A glutamate juts from a helix of Selenoprotein W from Nitzschia inconspicua, ringed by heavy-chain side chains of the antibody Fv designed against it. The structures and outcomes described here are all model predictions, and none has been checked by experiment.

Target sequence: MTKLKVQVQYCGYGKYYRGLKKWLEEQPDLADQIEIEGVEDRGVTGNFEIRIGPDRKLIHSKRTRGQGRAESTQERAVIAELIQDYIDENQ

Starting Fv: VH: EVQLVESGGGLVQPDGSLRLSCAVSGYSITSGYTWNWIRQTPGKGLEWVASVSYRGRIFYNPSVKGRITISRDGSKNTFYLQMNSLRAEDTAVYYCAKVLSPDSGFALDVWGQGTLVTVSS VL: DIQLTQSPSSLSASVGDRVTITCRASKSDSDYLSNYLNWYQQKPGRAPKLLIYAASSLQSGVPSRFSGSGSGTDFTLTISSLQPEDFATYYCQQTLSDPWTFGQGTKVEIK

The predicted pose of the binder on its target:
């Protein structure tokens, strides 16, 4: 079964991207089901944008929804819950 | 209407243990939201302790790591705070509370009445 | 950790006064704190009650005399015309980063 693509697009927030990636890969209910890809913007964009699946569903947006850089475990948990919801809905 | 009611507080000796309960009515704790414990002392004020999500993900304040655990029982619609190796600084009023929504900055919109835990000196 | 400092620690005011309480976050990584800055009211012997979330959004059922504003690291709660039932302690809270933290509180007394 192909792992779900999770794309994190960011600008200058590599520390926060790496922290989120590590945390998600440590979640037993997600670790074997997702593949996380980081895409760093070339310029200053303000992005920290997370899209999942072949339909590129936007589940987190710093630019358009005023969300953060996944610094808290609660924000990371919401991302994880939305990923799991997507997986459950597409089985 | 969502309501939260704490129970299980009381007087306990140092190094003792205590289990707090938060009974939830009006909403299933496994259907949504994040369920939280907050404590309050005159010295430290309000302090977030622990949370559990509707899917069972658990989060702790580093300050309580290793001594305090959160758990839940969906069949009883109740979540718990197990406190071990209690110290004087754990004396506080303990509240349970619900997050309004992820889009609300994780604001806590519904709170219980609080239960007092006193660790004797 | 993000520390929140409220000013003043206490105040006394008359019914009808405009009251302003400030909440200042410690510096660094606060660019989007406004979306994670909440205000609570607490009366003696009761649990906190949510007033304002995301810096400026009024919680359902809260009187419109309460308002919130601010950005960056500086935020304010304003009571436009103080009422007798507004005697309470007010707390700000941030949920931007772990651990979630609260301000130390501002006690408002009615003259």
């Amino acid at each position: 079964m192909t792992k779900l693509k999770v794309q994190v697009q960011y600008c200058g927030y590599g520390k926060y991207y790496r922290g989120l990636k590590k945390w998600l890969e440590e979640q037993p209910d997600l670790a074997d089901q997702i593949e996380i890809e980081g895409v760093e913007d070339r310029g200053v964009t303000g992005n920290f944008e997370i899209r999942i699946g072949p339909d590129r569903k936007l589940i987190h947006s710093k630019r358009t929804r005023g969300q953060g850089r996944a610094e808290s475990t609660q924000e990371r948990a919401v991302i994880a819950e939305l990923i799991q919801d997507y997986i459950d809905e597409n089985q | 209407e969502v309501q939260l009611v704490e129970s299980g507080g009381g007087l306990v000796q140092p190094d003792g243990s205590l289990r707090l309960s938060c009974a939830v009515s009006g909403y299933s704790i496994t259907s949504g939201y994040t369920w939280n414990w907050i404590r309050q002392t005159p010295g430290k004020g309000l302090e977030w302790v622990a949370s559990v999500s509707y899917r069972g993900r658990i989060f702790y304040n580093p300050s309580v790591k290793g001594r305090i655990t959160i758990s839940r029982d969906g069949s009883k619609n109740t979540f718990y705070l197990q406190m071990n190796s209690l110290r004087a600084e754990d004396t506080a009023v303990y509240y349970c509370a619900k997050v309004l929504s992820p889009d609300s900055g994780f604001a806590l919109d519904v709170w219980g009445q609080g239960t007092l835990v006193t660790v004797s000196s | 950790d993000i520390q929140l400092t409220q000013s003043p620690s206490s105040l006394s005011a008359s019914v009808g006064d405009r009251v302003t309480i400030t909440c200042r976050a410690s510096k660094s990584d606060s660019d989007y704190l406004s979306n994670y800055l909440n205000w609570y009211q607490q009366k003696p012997g009761r649990a906190p009650k949510l007033l304002i979330y995301a810096a400026s959004s009024l919680q359902s059922g809260v009187p419109s005399r309460f308002s919130g504003s601010g950005s960056g690291t500086d935020f304010t709660l304003t009571i436009s015309s103080l009422q007798p039932e507004d005697f309470a302690t007010y707390y700000c809270q941030q949920t931007l980063s772990d651990p979630w933290t609260f301000g130390q509180g501002t006690k408002v007394e009615i003259k």

Numbering runs sequentially along each chain. H: and L: mark the heavy and light chains, and unprefixed residues belong to the target. The glutamate is E81, on a helical stretch from T73 to D88. The heavy chain lies along this helix, while the light chain covers its beginning and the preceding loop. Each trial is compared with the best design so far, and its substitutions are dropped unless they improve on it.

The first trial, H:F106L/L:Y36S, scores about level with the start. In CDR-H3, the phenylalanine rests against Q74, E75 and V78, whereas leucine only grazes Q74 and V78. In CDR-L1, serine gives up the tyrosine's packing and its hydrogen bonds to E75 and the G68 backbone. The contacts do not explain why these losses cost so little.

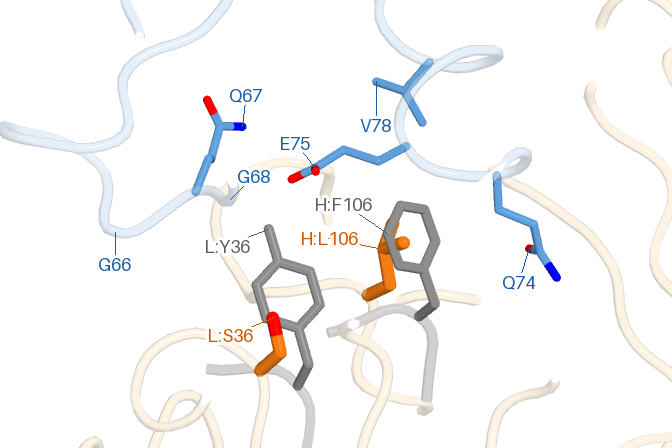
H:F106L/L:Y36S near G68, Q74, E75 and V78, with old side chains in gray, new ones in orange and target residues in blue. In every panel, a dashed line is a polar contact in that particular model; the text goes by what most predictions agree on, which may be fewer bonds.

H:R57Y is predicted to strengthen binding and is carried forward. This CDR-H2 arginine forms salt bridges with D29 and E81 and a hydrogen bond to Q27. Tyrosine loses those but keeps the packing on A77, A80 and E81, adding W23 and Q27. A ring plausibly suits the patch of alanines and tryptophan well enough to offset the lost charge pairs.

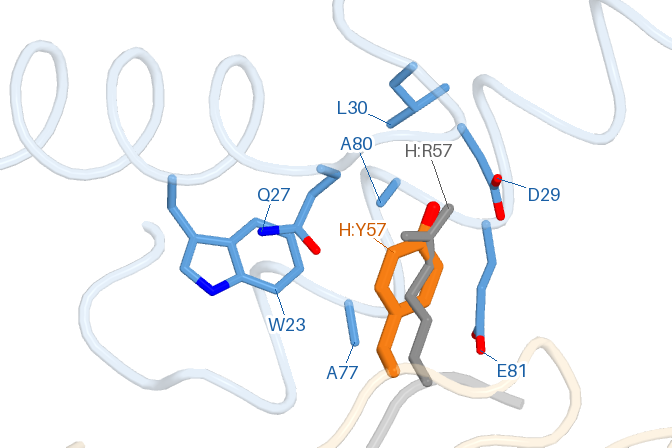
H:R57Y with W23, Q27, D29, A77, A80 and E81.

L:Y36H is predicted to be tolerated, without any gain. Histidine still leans on Q67 but makes neither of the tyrosine's hydrogen bonds, to G68 or E75. As in the first trial, those bonds appear dispensable.

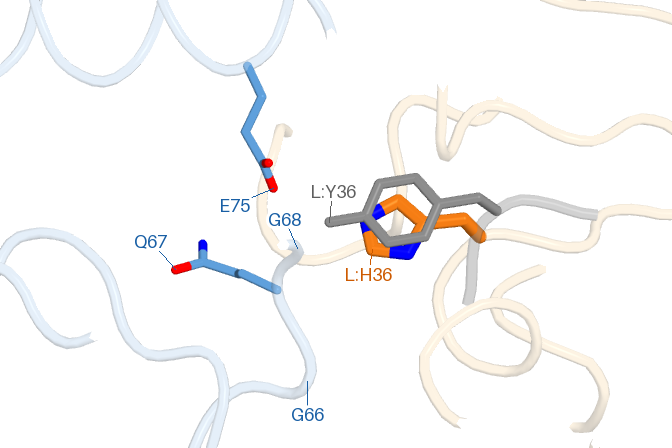
L:Y36H beside Q67, G68 and E75.

With L:S97E, predicted affinity is essentially unchanged. The CDR-L3 serine only brushes S72, and glutamate brushes both E71 and S72. The position seems too peripheral for the added charge to matter.

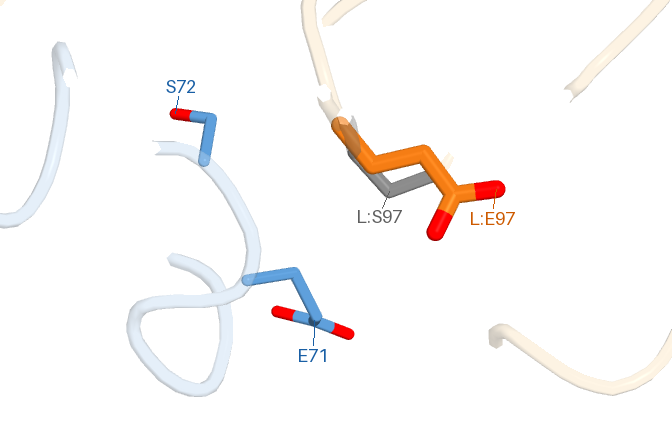
L:S97E next to E71 and S72.

H:T34W ranks higher and joins the design. Threonine in CDR-H1 hardly reaches Q74, while tryptophan spreads across Q74, A77 and V78 and hydrogen-bonds to E81. Indole offers both a broad nonpolar face and an NH donor, a likely match for a hydrophobic patch bordered by a carboxylate.

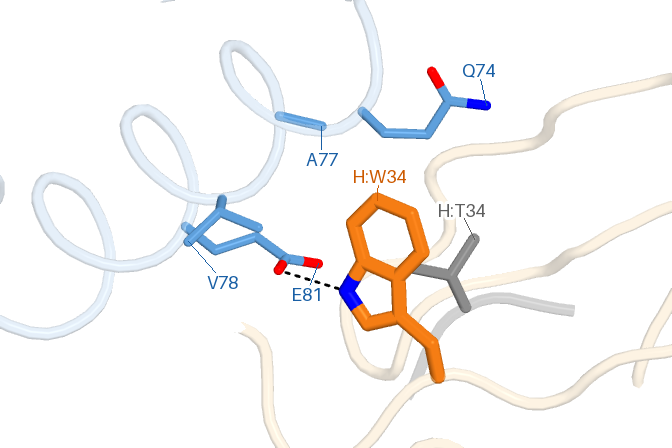
H:T34W against Q74, A77, V78 and E81.

L:L96K is predicted to be advantageous and is kept. The CDR-L3 leucine makes only glancing contact with S72, but lysine forms a salt bridge with E71. Giving this loop glutamate a positive partner is the probable source of the gain.

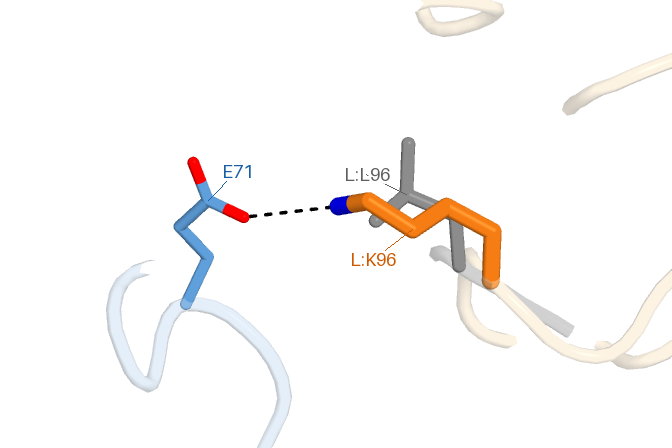
L:L96K and the target's E71.

H:W34F/H:S53T scores below the best design so far. Phenylalanine holds on to Q74 and V78 but loses A77 and the hydrogen bond to E81. In CDR-H2, threonine preserves the serine's own bond to E81 and adds some packing there. The lost contacts point toward H:34, though this pair alone cannot assign the cost.

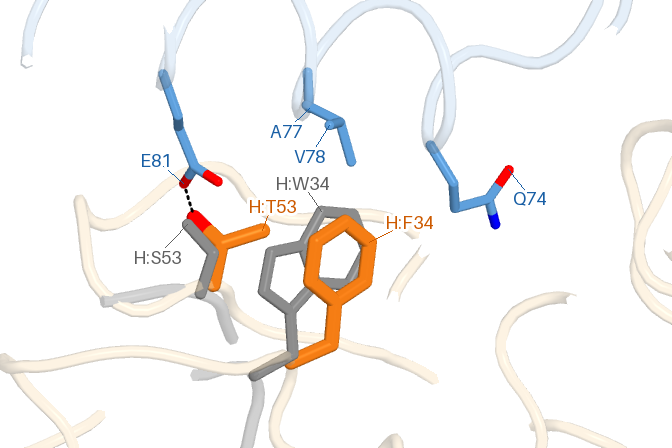
H:W34F/H:S53T with Q74, A77, V78 and E81.

For H:Y54P/H:R55N, predicted affinity is far lower. The CDR-H2 tyrosine packs on E81 and D85 and hydrogen-bonds to D85, while the arginine forms salt bridges with D85 and D88. Proline scarcely meets E81, and asparagine contacts only E81, by packing and a backbone hydrogen bond. The acidic end of the helix loses its partners, and H:W34 loses its bond to E81. Proline may also distort the loop, but the substitutions' effects cannot be separated.

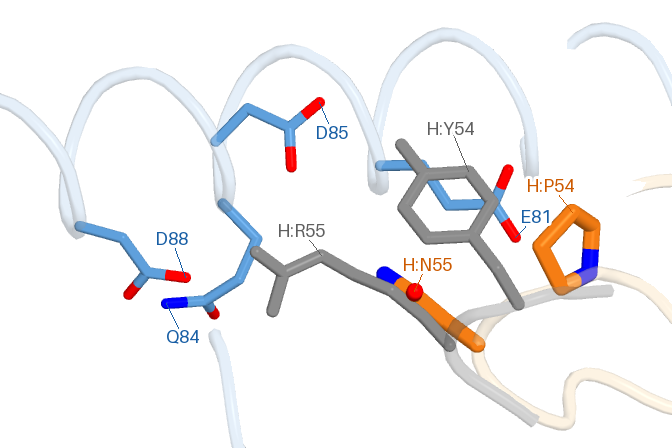
H:Y54P/H:R55N facing E81, Q84, D85 and D88.

H:W34F on its own is predicted to weaken binding. Again the smaller ring covers Q74 and V78 but misses A77, and it has no donor for E81. This substitution is enough to explain the earlier H:W34F/H:S53T result, and it suggests that tryptophan's reach, its NH or both matter beyond aromaticity.

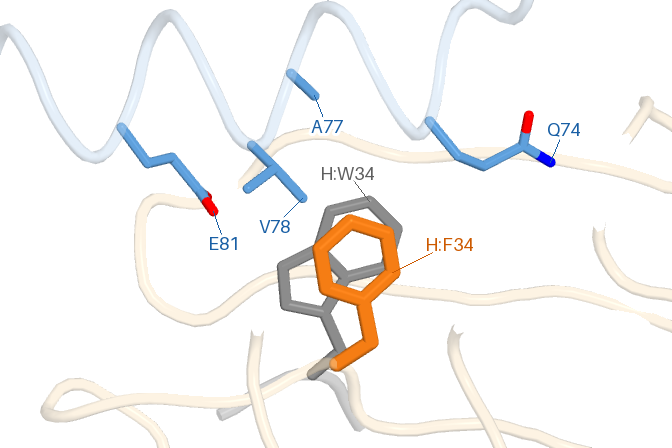
H:W34F with Q74, A77, V78 and E81.

H:S53R ranks far lower. Arginine might seem a natural partner for E81, yet it merely packs there, forming no salt bridge and losing the serine's hydrogen bond. H:W34 also slips off A77, and H:P102 off V78. The long side chain probably crowds its neighbors away from the helix.

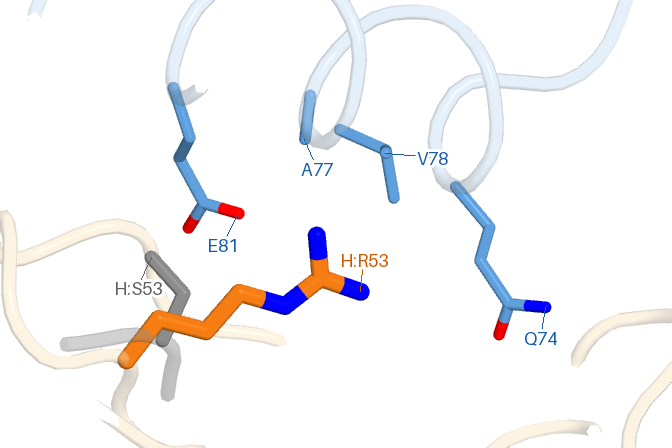
H:S53R near Q74, A77, V78 and E81.

L:S57R/L:P99V scores above the best design so far, and both substitutions are retained. Neither position, in CDR-L2 and CDR-L3 respectively, makes lasting contact with the target before or after. Nearby, L:D98 trades packing on Q74 for hydrogen bonds involving its own backbone and Q74, and the backbone of T73. Replacing proline may let CDR-L3 settle differently, but neither substitution can be credited individually.

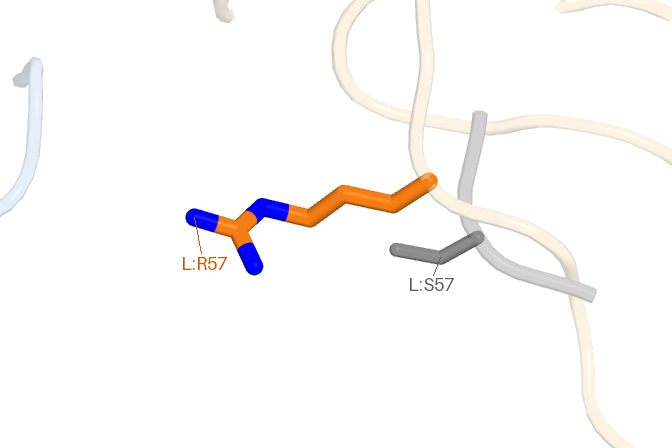
L:S57R, with no target residue close enough to be drawn.

H:S53Y is predicted to be severely damaging. Tyrosine packs against V78 and E81, but the serine's hydrogen bond to E81 disappears, as does the one from H:W34. As with arginine, bulk here seems to disrupt the arrangement around the glutamate.

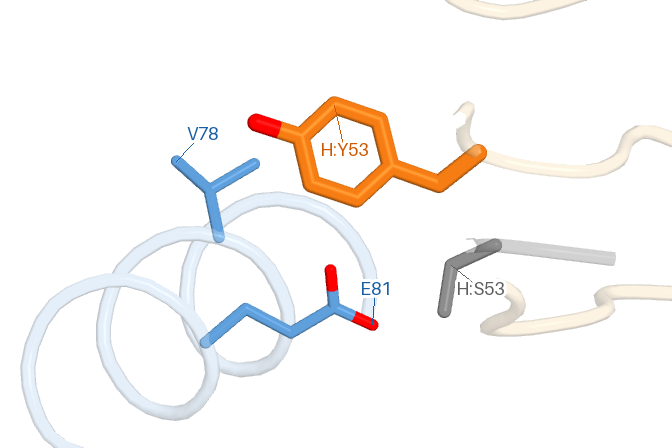
H:S53Y against V78 and E81.

H:S53T alone leaves predicted affinity about where it was. Threonine keeps the hydrogen bond to E81 and also packs against it. Together with the arginine and tyrosine results, this suggests room for an extra methyl group, but not for a large side chain.

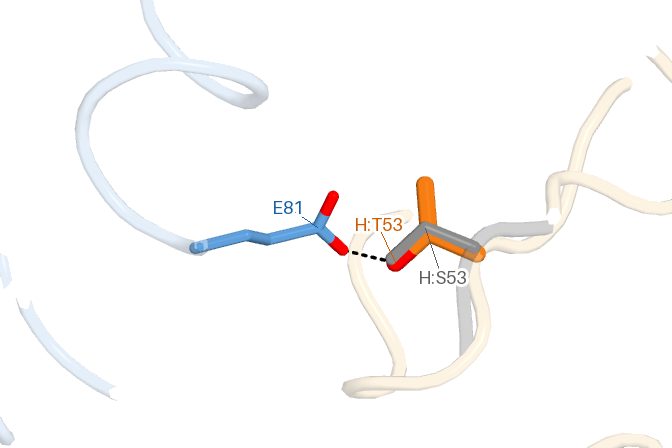
H:S53T beside E81.

H:F106N scores below the best design so far. Asparagine has no stable contact where phenylalanine covers Q74 and V78, and L:W100 also comes away from Q74. Since leucine was tolerated in the first trial, albeit with another substitution and in an earlier design, nonpolar character may matter more here than the ring.

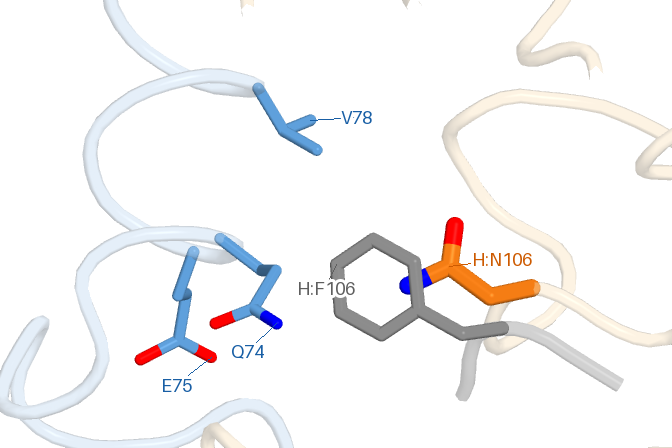
H:F106N with Q74, E75 and V78.

H:Y54W/H:R55Y ranks far lower. The variant cannot be placed reliably on the target, so its contacts are unknown. It removes the hydroxyl that bonds to D85 and the charge that pairs with D85 and D88. Both trials that replace this pair fare poorly, though neither shows which residue matters more.

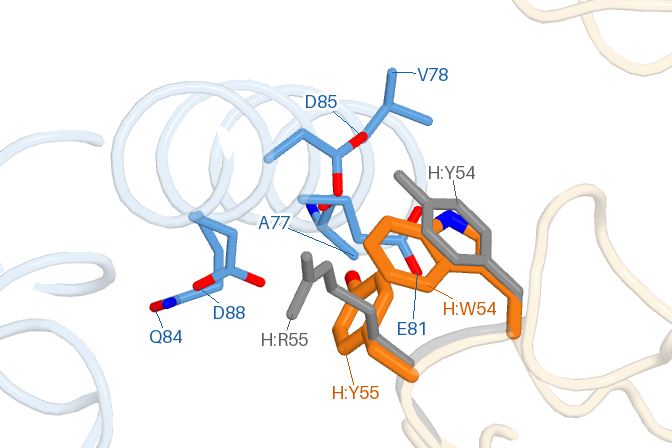
H:Y54W/H:R55Y laid onto the earlier design's pose, near E81, Q84, D85 and D88.

The reversion H:Y57R ranks about the same, so tyrosine stays. Arginine gives up W23 and A80 but recovers the hydrogen bond to Q27 and the salt bridge with D29, though not the one with E81. Tyrosine's earlier advantage apparently depends on the surrounding design, where packing and polar contacts now seem comparably useful.

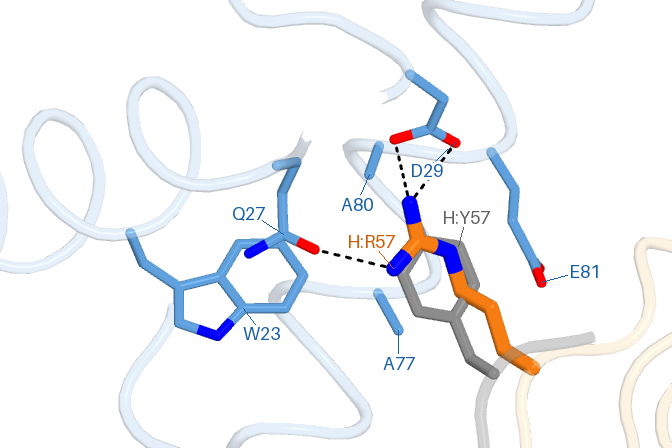
H:Y57R with W23, Q27, D29, A77, A80 and E81.

H:F59L/L:D98T is predicted to weaken binding. In CDR-H2, leucine keeps the phenylalanine's contacts with T73 and Q74 but falls short of A77. Threonine retains the aspartate's bond to the T73 backbone, while losing the packing on S72 and the bond to Q74. The backbones of L:T95 and L:S97 pick up Q74, apparently without compensating. Either substitution could be responsible.

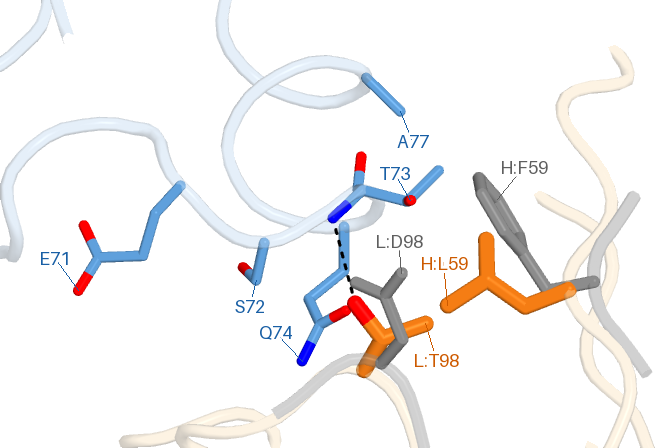
H:F59L/L:D98T around S72, T73, Q74 and A77.

H:D103N is predicted to be neutral. Aspartate and asparagine both hydrogen-bond to Q67 from CDR-H3, so the negative charge seems unnecessary for this contact.

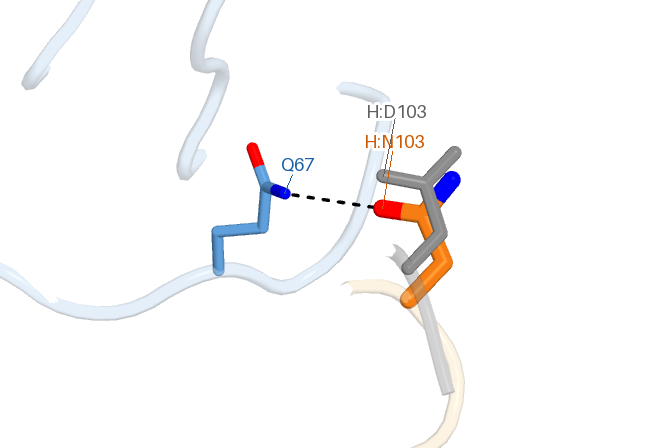
H:D103N next to Q67.

The best design overall carries H:T34W/H:R57Y/L:S57R/L:L96K/L:P99V. It ranks far higher than the start, and its interface is predicted with confidence.

Final Fv: VH: EVQLVESGGGLVQPDGSLRLSCAVSGYSITSGYWWNWIRQTPGKGLEWVASVSYRGYIFYNPSVKGRITISRDGSKNTFYLQMNSLRAEDTAVYYCAKVLSPDSGFALDVWGQGTLVTVSS VL: DIQLTQSPSSLSASVGDRVTITCRASKSDSDYLSNYLNWYQQKPGRAPKLLIYAASRLQSGVPSRFSGSGSGTDFTLTISSLQPEDFATYYCQQTKSDVWTFGQGTKVEIK

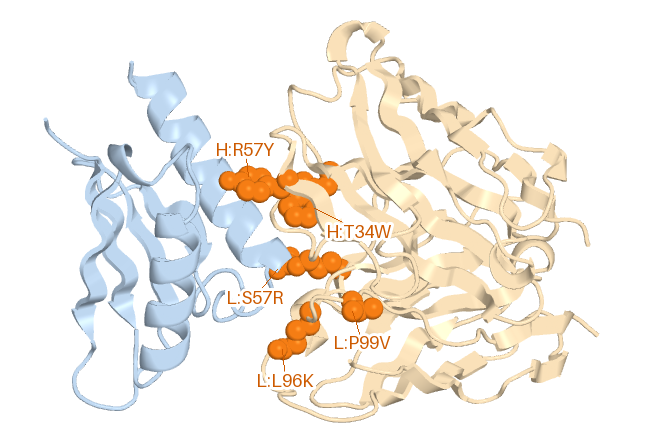
The final complex, with the target in pale blue, the binder in pale orange and side chains that differ from the start as orange spheres.

Against this target, the predictions favor nonpolar cover over Q74, A77 and V78, with carefully sized partners for the surrounding acids. Tryptophan at H:34 does both jobs, covering the helix and bonding to E81. H:53 calls for a small hydroxyl side chain, serine or threonine. H:Y54 and H:R55 are best kept together opposite D85 and D88, and lysine at L:96 suits E71. The models also favor a hydrophobic residue at H:106 and keeping the pair H:F59 and L:D98 at the start of the helix.

There is more freedom at L:36, L:97 and H:103, and H:57 takes tyrosine or arginine in the improved design. L:R57 and L:V99 are favored as a pair, for reasons that remain unclear. The changes the predictions argue against are bulk at H:53, a smaller ring at H:34, a small polar residue at H:106, and stripping the helix's aspartates of their partners.